# Substitutions in a minibinder against a Companilactobacillus surface layer protein

The target is a surface layer protein A domain-containing protein from Companilactobacillus.

Target sequence: MKKVLAPLFMSLMLVLVTNVETVNASSKTYEGEQTICISASSKSDSNKYRVYKLKKKKMFKTSKFVKLHNESEINFWKASQVTIKGQQWWKIGKNRYLKDTRVEVVNTDRMKELGQELPTYEN

Starting binder: SARVAARRAIRHLRILLPIDRPAPERLREKAQAAIEALREMLRRPSFTREDVRRNPAVRAAREELEKYKRRFPDDPKPQELIEIILRNL

The two are predicted to dock like this:
Amino acid sequence: MKKVLAPLFMSLMLVLVTNVETVNASSKTYEGEQTICISASSKSDSNKYRVYKLKKKKMFKTSKFVKLHNESEINFWKASQVTIKGQQWWKIGKNRYLKDTRVEVVNTDRMKELGQELPTYEN
Amino acid sequence: SARVAARRAIRHLRILLPIDRPAPERLREKAQAAIEALREMLRRPSFTREDVRRNPAVRAAREELEKYKRRFPDDPKPQELIEIILRNL
């Protein structure tokens, strides 16, 4: 009886390790403050993205949005990556967070190399 | 309108240029060429949505976006980004 449990446990551990590697391959961790931009929604041409707040380790929707674009330019933000209950979030201010789903980190050195203007940050 | 579509395409292609993701230089080059072609088109007195779609630089950028999308079949974040851009070309 007891010997059967050990093989099942080892098989479960192997599956978990494999799944963790797959999840890690889809995520990148950034340290410190980053410059970010946000892609539009795949379902609509929405130019805004919802802001969340953290309360008691849970994320709640607010009534506020950040604008993804102005007339002809992409808006940028300073943000720090945080992990909350296994999900990636981006802090853009005091208790203001964005979901990671459509956030892209900007390489500001590459912007300078391409001759692009450094971004004006949106608050 | 064709002008709205061209400006929207430029905005979406511009996301590819500065982002930290490891994109092939070929993709960034094609995106920049498409942006420049669309900016030149916007300086014309008139053009159609078909002119935007058929533009050789825009078509080349679409092809490179499709190649890049296939490079990461199991990663939903690049897939979502590329689909958004393709939808707006």
């Amino acid at each position: 009886m007891k010997k059967v449990l050990a093989p099942l446990f080892m098989s479960l551990m192997l599956v978990l390790v494999t799944n963790v590697e797959t999840v890690n391959a889809s995520s990148k961790t950034y340290e410190g403050e980053q410059t970010i931009c946000i892609s539009a929604s795949s379902k609509s041409d929405s130019n805004k993205y919802r802001v969340y707040k953290l309360k008691k380790k849970k994320m709640f929707k607010t009534s506020k949005f950040v604008k993804l674009h102005n007339e002809s330019e992409i808006n940028f933000w300073k943000a720090s990556q945080v992990t909350i209950k296994g999900q990636q979030w981006w802090k853009i201010g005091k208790n203001r967070y964005l979901k990671d789903t459509r956030v892209e980190v900007v390489n500001t050195d590459r912007m300078k190399e391409l001759g692009q203007e450094l971004p004006t940050y949106e608050n | 309108s064709a002008r709205v579509a061209a400006r929207r395409a430029i905005r979406h292609l511009r996301i590819l240029l500065p982002i930290d993701r490891p994109a092939p230089e070929r993709l960034r080059e094609k995106a920049q060429a498409a942006i420049e072609a669309l900016r030149e088109m916007l300086r014309r007195p008139s053009f159609t949505r078909e002119d935007v779609r058929r533009n050789p630089a825009v078509r080349a950028a679409r092809e490179e976006l499709e190649k890049y999308k296939r490079r990461f079949p199991d990663d939903p974040k690049p897939q979502e980004l590329i689909e958004i851009i393709l939808r707006n070309l």

All structures and binding effects here come from computer models, not measurements.

## I19S

Would you expect I19S to loosen this binder's hold? Yes, the predicted hold is far looser than that of the incumbent, the best design so far, here the starting binder. Loop residue I19 rests against target E104, and its backbone hydrogen-bonds to target R110. Serine could keep that bond, so lost bulk is the likelier cause, though the variant has no reliable bound structure to confirm it.

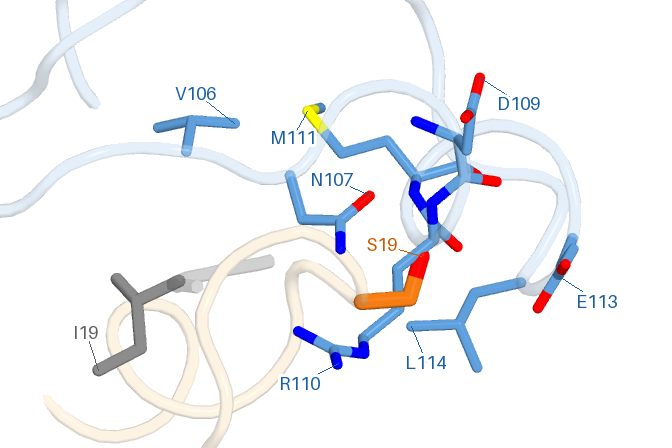
I19S overlaid on the incumbent near target R110 and M111, with the old side chain gray, the new one orange and target residues blue. These views use one predicted model apiece and draw its polar contacts as dashes; only those that persist from model to model count as bonds in the text.

## R21N/I84H

What's the likely effect of R21N/I84H? Likely a large loss in binding. Loop residue R21 forms a salt bridge with target E104, which neutral asparagine cannot replace. In helix 5, I84 lies against target A40, S41 and S42, where a histidine ring may fit poorly. The variant's placement is uncertain, and neither substitution can be singled out.

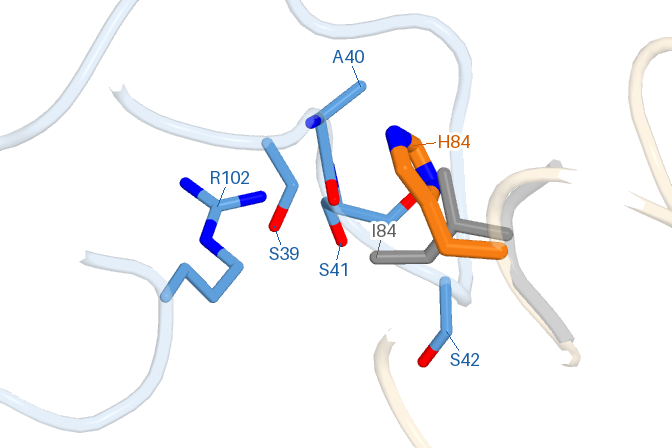
I84H overlaid on the incumbent near target A40, S41 and S42.

## D20L/N88Y

Does D20L/N88Y compromise binding relative to the incumbent? Yes, predicted binding suffers badly, and no dependable pose emerges. In the binder's loop, D20 makes a salt bridge with target K28, a hydrogen bond with Y30, and both packing and backbone contacts with V105. Leucine lacks the carboxylate needed for the first two. N88, in helix 5, has no lasting contact to lose.

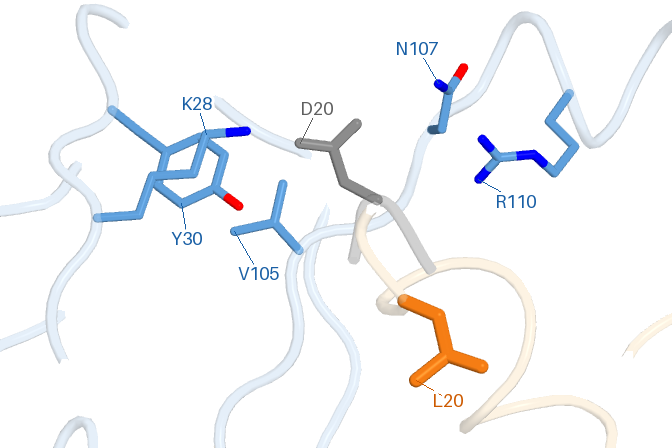
D20L overlaid on the incumbent near target K28, Y30 and V105.

## D20N

Does D20N undermine what the incumbent already does well? Yes, modelled binding weakens, and the pose is uncertain. Asparagine keeps aspartate's size and can still hydrogen-bond, which suggests that the negative charge facing target K28 matters.

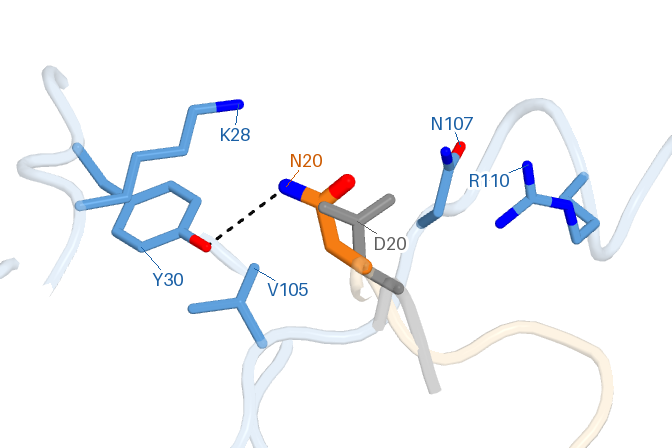
D20N beside target K28 and Y30.

## R8L/D20V

Does R8L/D20V leave affinity intact? No, predicted affinity drops steeply, with no trustworthy bound structure. R8, in helix 1, has no stable target partner, whereas valine at 20 cannot bond with target K28 or Y30 as aspartate does. That makes D20V the natural suspect, although it is not isolated.

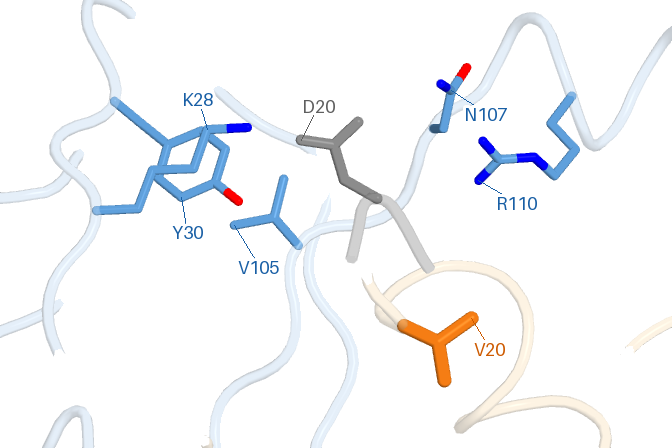
D20V overlaid on the incumbent near target K28 and Y30.

## D20P

Would you expect D20P to loosen the hold? Yes, the computed hold loosens greatly, and the binder cannot be placed reliably. Proline removes both the charge and the backbone NH, and its rigid ring may also disturb the loop's pairing with target V105.

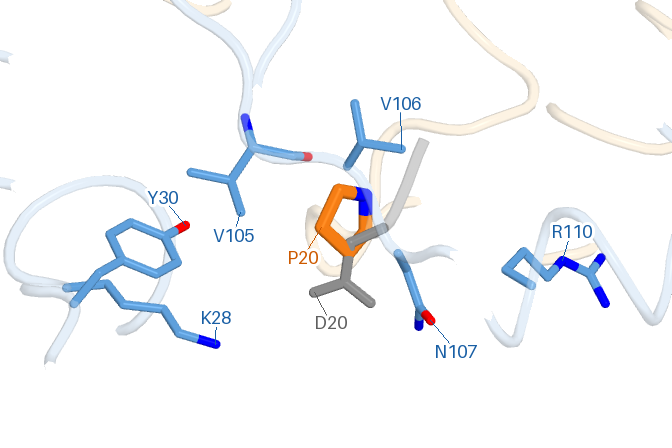
D20P beside target K28, Y30 and V105.

## D20L/I84L

What's the likely effect of D20L/I84L? Likely a loss in binding. Position 84, which faces target A40 to S42 in the incumbent, stays hydrophobic, while position 20 again loses its charge. The new contacts are too uncertain to read.

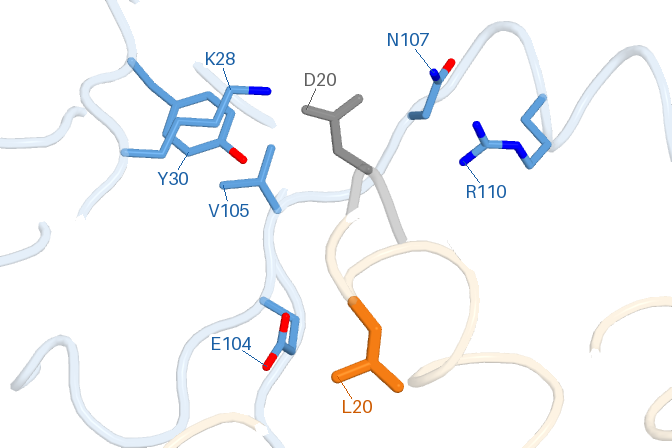
D20L overlaid on the incumbent near target K28, E104 and V105.

## D20L

Does D20L alone compromise binding? Yes, predicted binding falls, again without a settled pose. Giving up the bonds to target K28 and Y30 appears sufficient to hurt. The larger loss with D20L/N88Y hints that tyrosine adds a cost there.

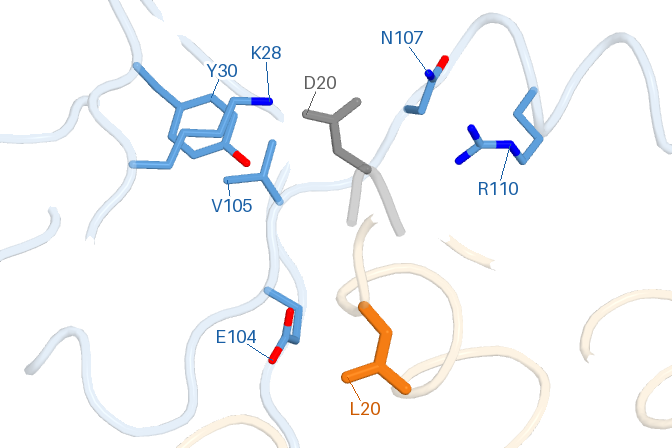
D20L overlaid on the incumbent near target K28, Y30 and R110.

## I19Q

Does I19Q leave affinity intact? No, expected affinity drops sharply, and the pose is unresolved. Glutamine is larger than serine yet also fares poorly, so the loop probably needs nonpolar bulk where I19 meets target E104. The starting binder remains the incumbent.

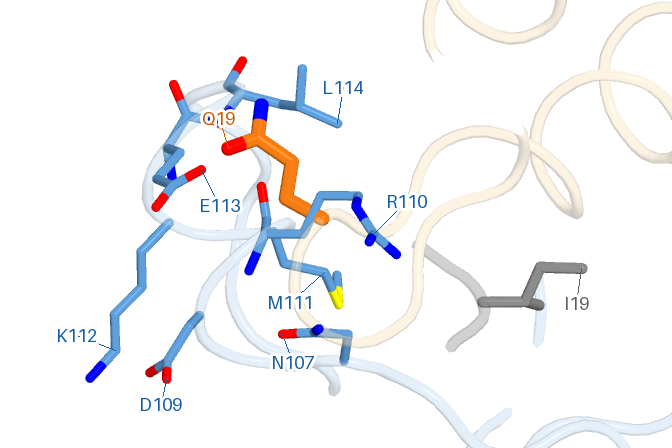
I19Q overlaid on the incumbent near target R110, M111 and L114.

## R8M

Does R8M loosen the hold on the target? No, the predicted hold tightens greatly, and R8M is carried forward. Neither residue at position 8 touches the target consistently, so direct contacts do not explain the gain. Elsewhere, binder P18 now meets target L114, and binder R14 and R21 gain backbone hydrogen bonds to target Q116 and R110, respectively. R21 stops packing against target E104.

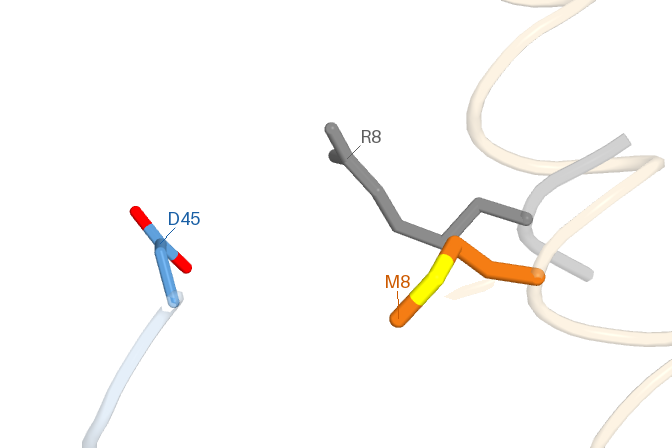
R8M near target D45.

## R71E/F72A

What's the likely effect of R71E/F72A? Likely no real change, so the incumbent stays. R71, in helix 4, grazes target T22 and V23, and loop residue F72 grazes V23. Neither replacement keeps a regular contact, which suggests these positions are peripheral, although helix 1 also picks up contacts.

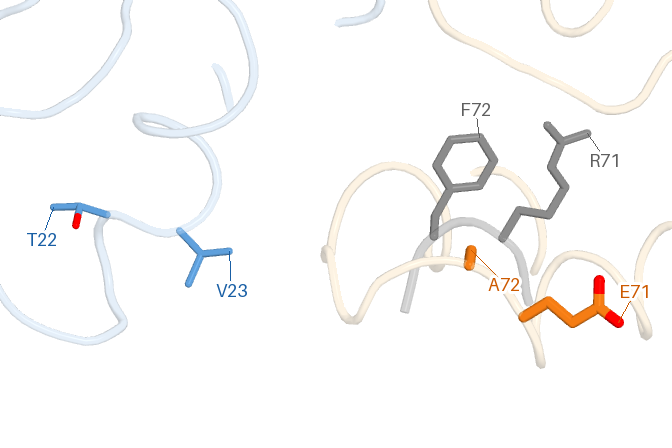
R71E/F72A near target T22 and V23.

## P18I/I84A

Does P18I/I84A compromise binding? No, it is a predicted improvement, and both substitutions are kept. At the end of helix 1, I18 retains proline's contacts with target V106 and M111 and its backbone bond with N107, while trading L114 for F76. Isoleucine plausibly suits this hydrophobic patch, although binder D20 loses its bond to target Y30. A84 sits against target A40 just as I84 does in the incumbent. The credit cannot be divided.

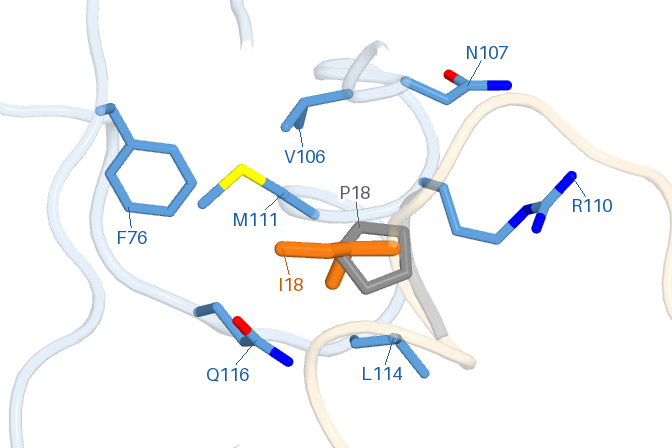
P18I among target F76, V106, M111 and L114.

## K30R/K69R

Does K30R/K69R undermine what the incumbent does well? No, predicted binding keeps pace, and the incumbent stands. These positions, in helices 2 and 4, stay positively charged and make no sustained target contact before or after.

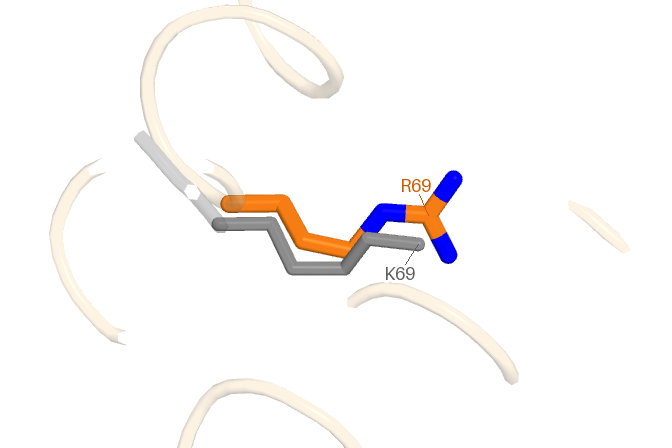
K69R, with no target residue close enough to draw.

## H12L/I18Q

Does H12L/I18Q leave affinity intact? No, computed affinity drops heavily. In helix 1, L12 still touches target A40 but loses histidine's bond to that residue's backbone and its contact with S39. Binder Q18 keeps target N107 and M111 and reaches Q116, but leaves F76 and V106. A polar amide probably suits that patch poorly, though either substitution could be responsible.

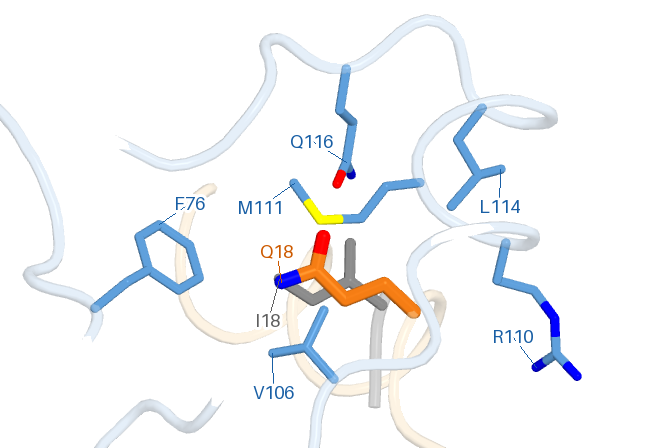
I18Q near target F76, V106, M111 and Q116.

## R71S/L81R

Would you expect R71S/L81R to loosen the hold? Yes, the modelled hold loosens. S71 gives up only a faint contact with target T22. In helix 5, L81 brushes target S39 and E104, whereas R81 forms a salt bridge with E104. Meanwhile, binder H12 and I15 lose target S39, and H12 loses its bond to target A40. The new bridge may come at the expense of helix 1's fit.

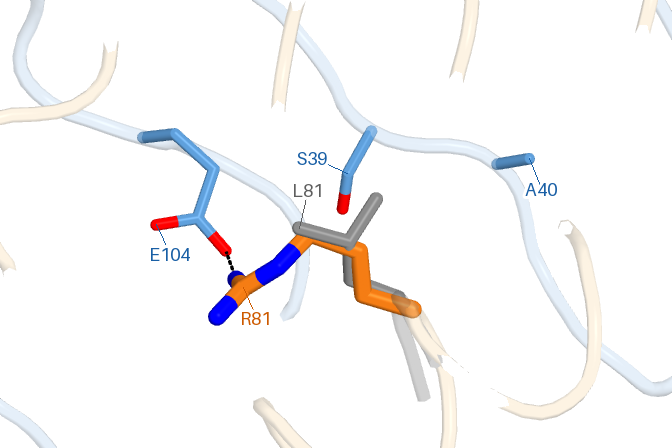
L81R near target S39, A40 and E104.

## M8R/R28I

What's the likely effect of M8R/R28I? Likely a gain in binding, and both substitutions are kept. M8 only skims target A40 and H69, but the restored arginine lies against target D45 and E71, forming a salt bridge with D45. In helix 2, R28I removes a positive charge near target R110, probably easing repulsion, and lightly touches target L114. Binder D20 also regains its bond to target Y30. Since R8M helps earlier, the value of arginine may depend on context, or R28I may carry this gain.

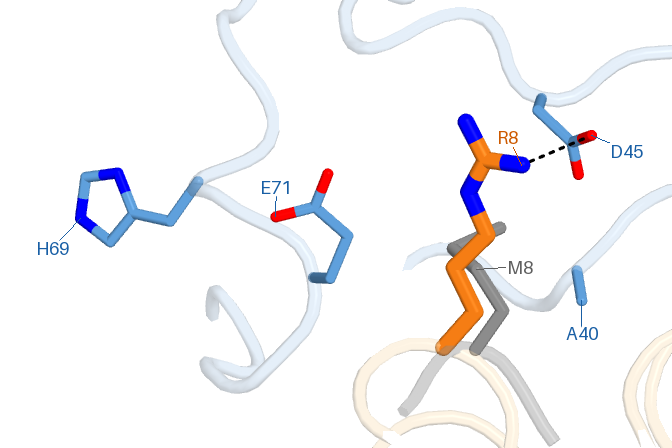
M8R near target A40, D45, H69 and E71.

## P18I/R28I/I84A and what the target wants

The best design overall carries P18I/R28I/I84A, with position 8 back at arginine, and is predicted to bind far better than the start, through a confidently modelled interface.

Final binder: SARVAARRAIRHLRILLIIDRPAPERLIEKAQAAIEALREMLRRPSFTREDVRRNPAVRAAREELEKYKRRFPDDPKPQELIEAILRNL

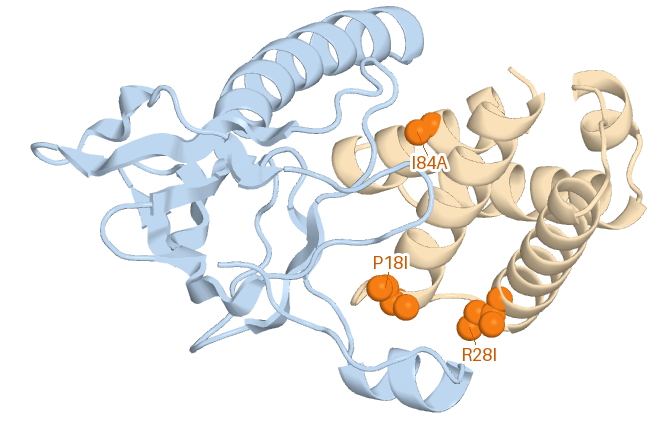
The final complex, with the target pale blue, the binder pale orange and side chains that differ from the start as orange spheres.

The predictions favor an interface centered on binder positions 18 to 21. This means a hydrophobic residue at 18 against target F76, V106 and M111, isoleucine at 19, aspartate at 20 facing target K28 and Y30, and probably arginine at 21 for target E104. In support, binder H12 and A84 meet target A40, and binder K77 pairs with target D100. Position 8 shows no fixed preference.

The predictions disfavor polar residues at 19 and every replacement tried at 20. More tentatively, because the evidence comes from paired substitutions, they also argue against glutamine at 18, arginine at 81 and a positive charge at 28 beside target R110.